The target is a SnoaL-like domain-containing protein from Bacteroidota.

Target sequence: MNTQQVANRLVELCRQGENMQALKELYAQDIVSKEMPGSPNEVTSGIDAVIKKSEDWYASVEEYHGGEISEPVVAENHFSCTMKMDCTFKEQGRMQIEEVCVYKVNDGKITEEQFFYSMPN

Starting minibinder sequence: SRIRIFLRLVPRFIPRDMTNERLRELYRRVVRTQDREALREFVREFRETNDNEAVIRFLERFAEQ

Folding the sequences together gives this model.
């Protein structure tokens, strides 16, 4: 799969709520996942650690109220999209969360991801 | 405000670490008041009840700013 095909498949799976399938199907074993600089979990390396991070996040959600994923934008071996979600978290209550997602693709697999959002100064 | 931006980050960093009712009550006070002293009290309780040092240090740095 080329970068455009990976991007389209990722967005398709995420719109269907198949986020764990996207990890299994599209992520490289040596995936590097990055949060904003200065965050406590700034870098997560390896597919097992990324799967666990996702499982923990989904376990924290009480109810999903809806969301939106943009069409992907592709440049060579990178693509980006925005993701918005309206969730009630078991311990934190209802929040609207949005982010810019950037992905690097090698050999038909996502090898890097980074999420961007506002941080307190 | 800085505290409101911070509150949106809590699910990303501490999704399952607020199992203590006192900690949840202190968190709700921060949400309601957005007061820095309320935030400091929450962070002190978080350190006393959790062992995730990376999250604790992040929270402490934010509370001191």
């Amino acid at each position: 799969m080329n970068t455009q095909q990976v991007a389209n498949r990722l967005v398709e799976l995420c719109r269907q709520g198949e986020n764990m399938q996207a990890l299994k199907e599209l992520y490289a074993q040596d995936i590097v996942s990055k949060e904003m600089p200065g965050s406590p979990n700034e870098v997560t390396s390896g597919i097992d650690a990324v799967i666990k991070k996702s499982e923990d996040w989904y376990a924290s959600v009480e109810e999903y109220h809806g969301g939106e994923i943009s069409e992907p934008v592709v440049a060579e071996n990178h693509f980006s999209c925005t993701m918005k979600m309206d969730c009630t978290f078991k311990e934190q209550g209802r929040m609207q969360i949005e982010e810019v997602c950037v992905y690097k693709v090698n050999d038909g697999k996502i090898t890097e991801e980074q999420f961007f959002y506002s941080m307190p100064n | 405000s800085r505290i409101r931006i911070f509150l949106r980050l809590v699910p990303r960093f501490i999704p399952r670490d607020m199992t203590n009712e006192r900690l949840r009550e202190l968190y709700r006070r921060v949400v309601r008041t957005q007061d820095r002293e309320a935030l400091r009290e929450f962070v002190r309780e978080f350190r006393e009840t959790n062992d995730n040092e990376a999250v604790i240090r992040f929270l402490e740095r934010f509370a001191e700013q």

All structures and binding effects described here were computed, and none was measured.

The first variant, F58→A in binder helix 4, had lower predicted affinity than the starting design. F58 had rested against target P40 and M119, and with alanine there the binder could not be placed reliably. A methyl group was probably too small to cover these nonpolar side chains.

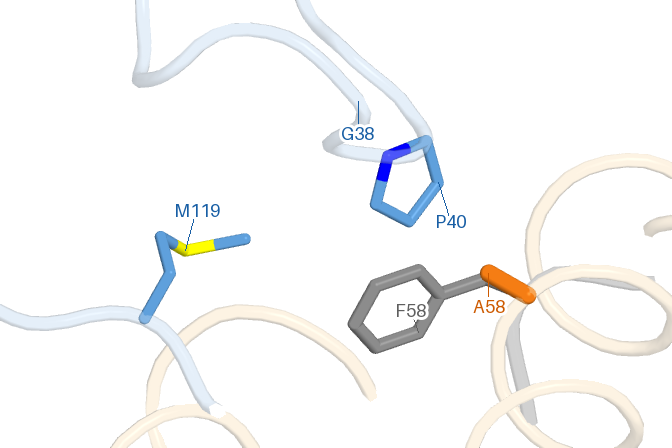
F58→A laid onto the earlier pose, with the old side chain in gray, the new one in orange, and target G38, P40 and M119 in blue. In every panel, a dashed line is a polar contact in that particular model; some don't hold up in repeat predictions, and the text doesn't count them.

Q65→F, at the binder's C terminus, left predicted affinity about the same. The glutamine had only grazed target N121, and the phenylalanine found no lasting partner. Binder F13 picked up contacts with target E35 and Y117, to no evident benefit.

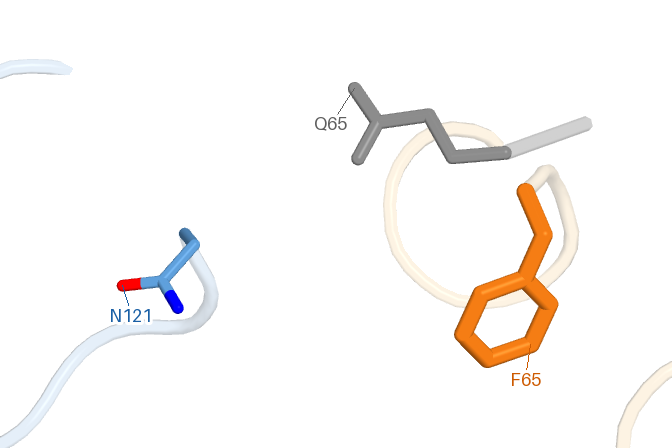
Q65→F beside target N121.

F6→L and L9→F, made together in helix 1, ranked lower. F6 had made no consistent target contact, whereas L9 had nestled against target Y117, M119 and P120. The variant's binding mode was uncertain. A ring at position 9 may have crowded that site, though losing F6 could also have disturbed the binder's fold.

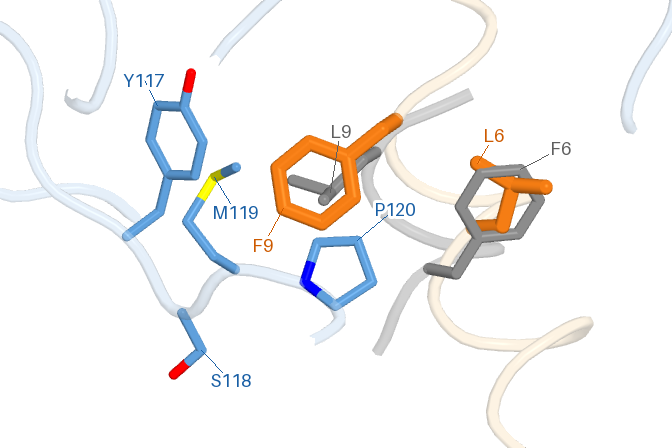
L9→F and F6→L with target Y117, S118, M119 and P120.

With F58→I, predicted affinity fell, and no dependable pose emerged. Isoleucine is hydrophobic but shorter than phenylalanine and branched near the backbone. Taken with the alanine result, this suggested that target P40 and M119 were best matched by the reach and flat face of a ring.

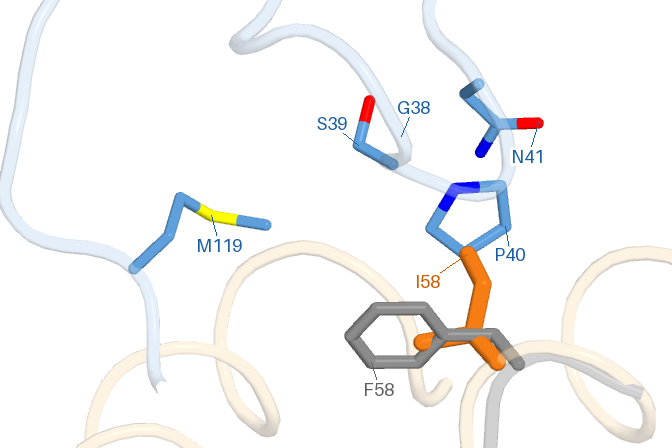
F58→I laid onto the earlier pose, near target P40, N41 and M119.

R8→K in helix 1 made little difference to the prediction. Arginine had brushed target M95 and Q96, and lysine brushed these and I97, while binder R24 gained a contact with target E91. Neither charged side chain at position 8 seemed to make much use of this largely nonpolar stretch of strand.

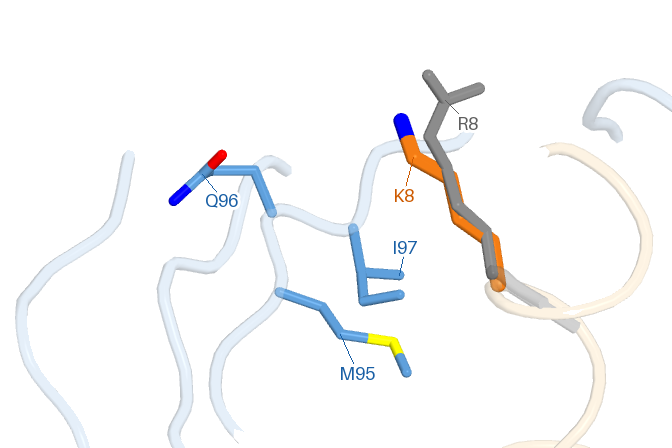
R8→K alongside target M95, Q96 and I97.

I14→L and P15→Q, in the loop after helix 1, ranked about level with the starting design. Q15 settled against target S60, which proline had only skimmed, but the backbone hydrogen bond from position 14 to target Q92 disappeared. Binder F13 also gained target E35 while binder L9 lost target P120, so gains and losses may have cancelled.

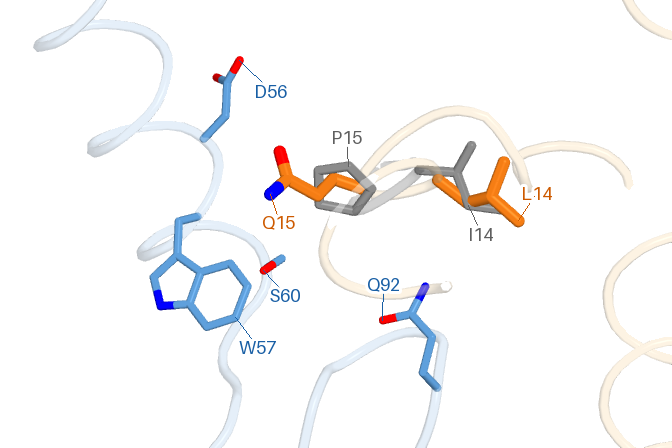
P15→Q and I14→L with target D56, W57, S60 and Q92.

Predicted affinity held steady with R47→K in helix 3. Neither side chain engaged the target, and the charge was conserved. Elsewhere, binder F13 and R24 gained contacts and binder I5 and L9 let go of target P120, with no apparent net effect.

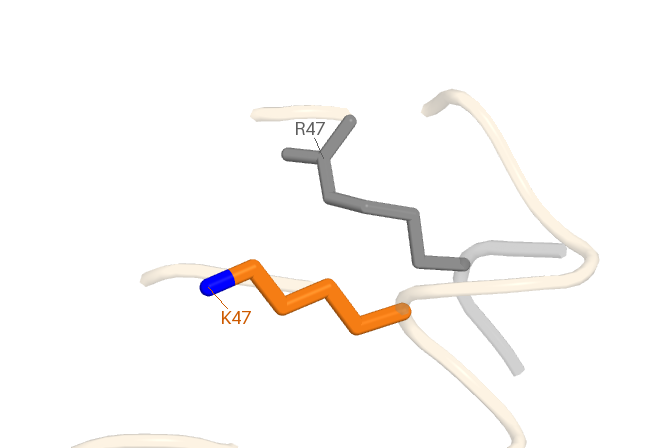
R47→K, with no target residue near enough to be drawn.

The loop edit I14→R came out behind in the prediction. I14 had bonded to target Q92 through its backbone, and the arginine variant had no well-defined placement. Since the leucine variant had lost that bond without penalty, the likelier problem was a long, charged side chain where the loop preferred a hydrophobic one.

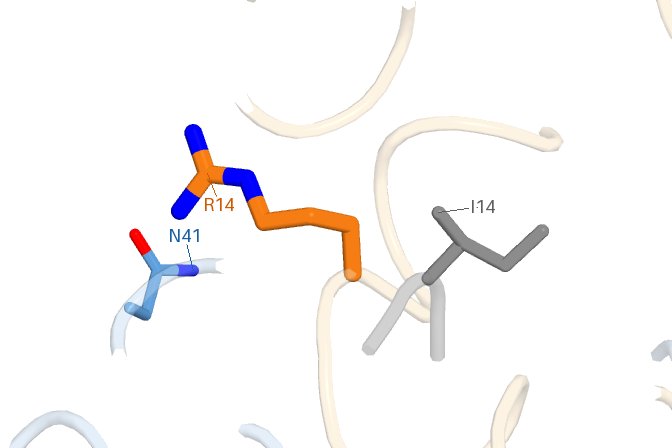
I14→R with target N41.

Combining F6→K in helix 1 with R16→H in the following loop was expected to reduce affinity. R16 had formed a salt bridge with target D56, which a shorter, mostly neutral histidine would struggle to keep. F6 had no stable target partner but may have supported the fold. The modelled complex was unreliable, and neither edit could be singled out.

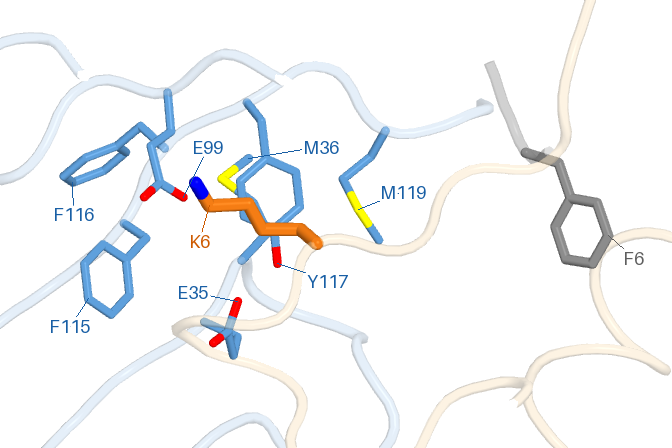
F6→K laid onto the earlier pose, with target residues including E35, E99, F115 and Y117.

M18→S, in the same loop, lowered predicted affinity. Methionine had lain against target E91 and Q92 while its backbone hydrogen-bonded to E91. With serine the binder's position became uncertain, perhaps because the long side chain had been holding this loop in place.

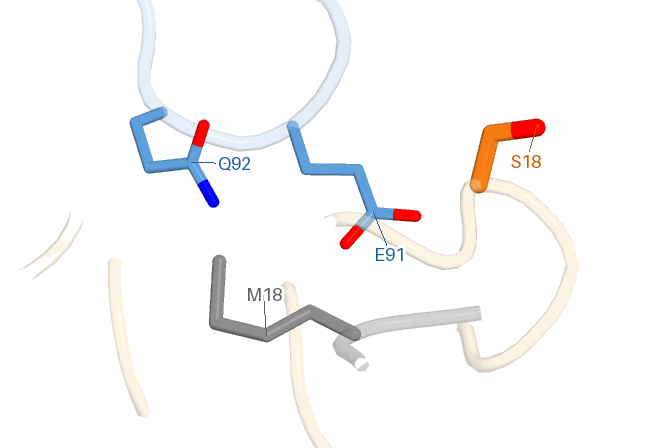
M18→S laid onto the earlier pose, beside target E91 and Q92.

A54→E in helix 4 came out about even in the prediction. Glutamate kept alanine's contact with target P40 and added a hydrogen bond to the backbone of target N41. That bond may have done no more than repay the cost of drawing a carboxylate away from water.

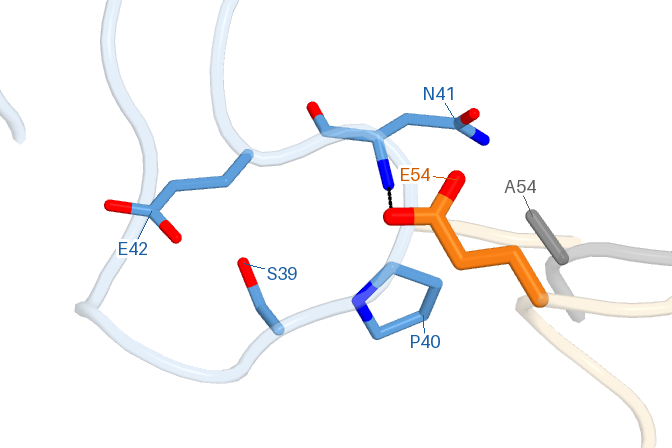
A54→E near target S39, P40, N41 and E42.

The variant carrying R2→G in helix 1 and F62→L in helix 4 ranked lower. Both original residues had leaned on target P120, and R2 had also bonded to the backbone of target N121. No convincing pose remained. A looser hold on the target's tail, or fraying of helix 1 by glycine, could have been responsible.

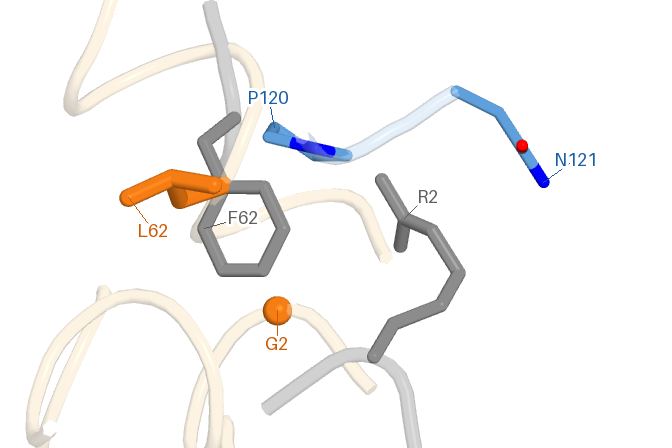
F62→L and R2→G with target P120 and N121.

With Y27→L in helix 2, predicted affinity rose, and this variant replaced the starting design as the best design so far. Tyrosine had contacted target Q92, whereas leucine met both E91 and Q92. Binder R24 now also lay against target E91, and binder R28 formed a salt bridge with it. The smaller side chain plausibly let helix 2 sit better on this target loop, outweighing the loss of binder I14's bond to target Q92 and of binder I5 and L9's contacts with target P120.

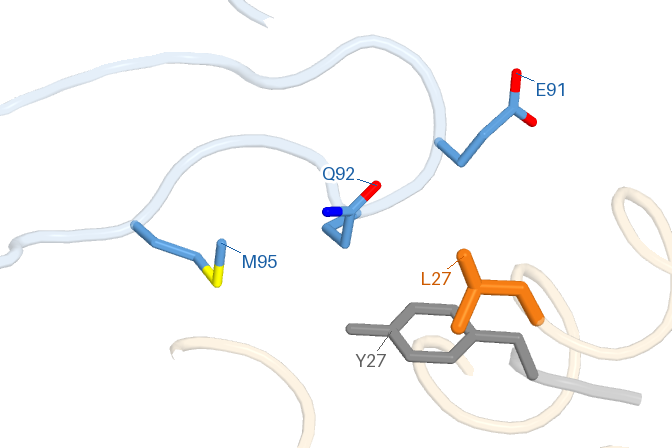
Y27→L with target E91, Q92 and M95.

On that background, R8→L and F13→H in helix 1 gave far higher predicted affinity, and both were carried forward. L8 made a hydrophobic contact with target M95, which arginine had scarcely reached. H13 stayed against target E35 and P40, gave up S39, and hydrogen-bonded to target Y117, where phenylalanine had offered only packing. Binder R4 and R12 gained hydrogen bonds to the target's Q96 backbone and Y117, respectively, and binder L7 took over from V10 against target Q92. Each edit appeared to suit its surroundings, one nonpolar and one partly polar, but their contributions could not be separated.

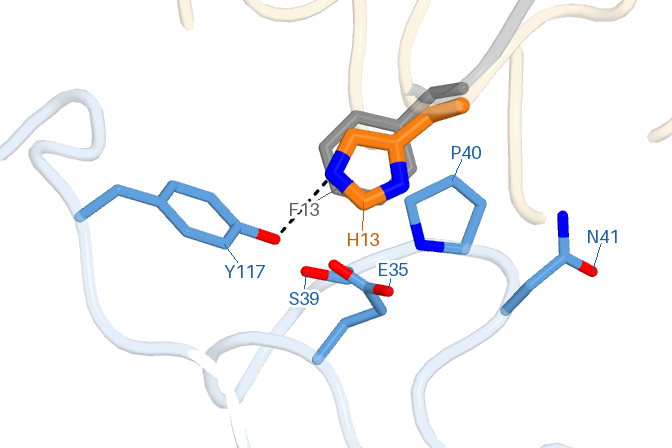
F13→H among target E35, S39, P40, N41 and Y117.

Adding V31→A in helix 2 came out ahead in the prediction and gave the new best design so far. Alanine touched target Q92 just as valine had, and the only contact gained was between binder R12 and target E35. The contacts did little to explain the gain, although less bulk beside target Q92 may again have eased the fit.

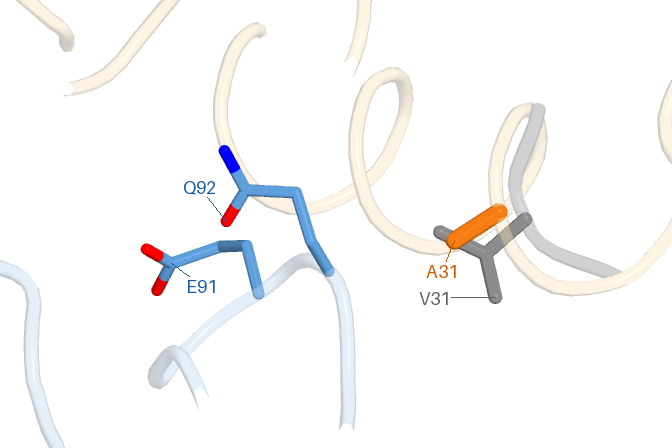
V31→A beside target E91 and Q92.

Predicted affinity fell sharply with L8→F in helix 1. The ring lay on target I97 and Y117 instead of M95. Binder R12 and H13 lost hydrogen bonds to target N41, and binder A54 came away from target P40. The larger side chain probably shifted the binder enough to loosen its hold on that loop.

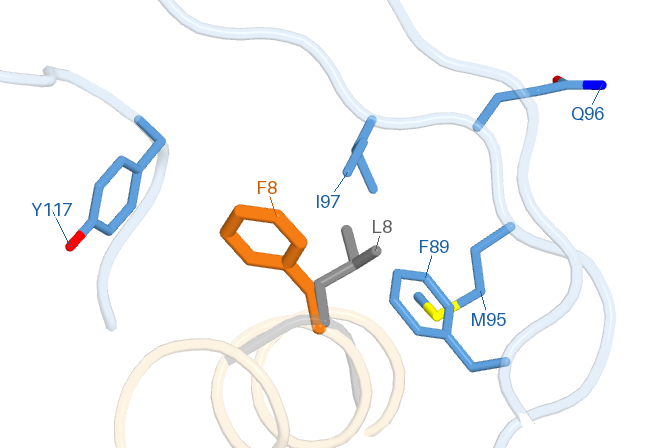
L8→F with target F89, M95, Q96, I97 and Y117.

V10→H, also in helix 1, ranked far lower than the best design so far. Valine had made only glancing contact with target Q92, so lost target contacts hardly explained the drop, and the variant gave no trustworthy pose. A larger, more polar residue may have upset the packing of helix 1 within the binder or against the target.

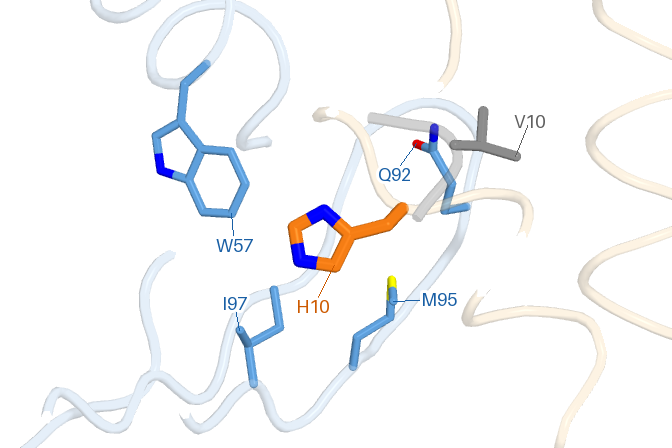
V10→H with target W57, Q92, M95 and I97.

The best design overall carried Y27→L, R8→L, F13→H and V31→A. It ranked far higher than the starting design, and its interface was predicted with confidence.

Final sequence: SRIRIFLLLVPRHIPRDMTNERLRELLRRVARTQDREALREFVREFRETNDNEAVIRFLERFAEQ

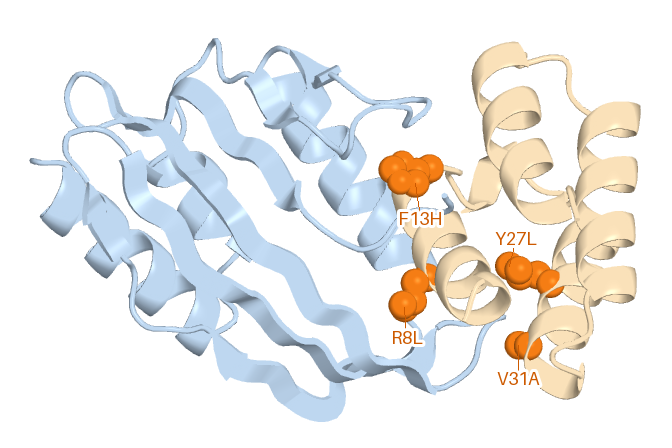
The whole final complex, with the target in pale blue, the binder in pale orange and side chains that differ from the start as orange spheres.

Against this target, the predictions favored a helix 1 that combined nonpolar packing with well-placed polar groups. Binder I5 and L9 covered the target's Y117 to M119 stretch, binder L7 and L8 covered target M95, and binder P11 met target F89 and Q92. A positive charge at binder position 12 paired with target E35 and E99, and a hydrogen-bonding ring at position 13 engaged target N41 and Y117. In helix 2, they favored modest aliphatic side chains, L27 and A31, against the target's E91–Q92 loop, with binder R28 and the loop residue R16 pairing with target E91. In helix 4, they favored aromatic F58 over target P40 and M119, with binder R61 and F62 on target P120.

The predictions disfavored shrinking binder F58 or M18, and placing phenylalanine at position 8, histidine at 10 or arginine at 14. The paired edits at positions 6 and 9, 6 and 16, and 2 and 62 also reduced predicted affinity, while those tried at 47, 54 and 65 offered no predicted gain.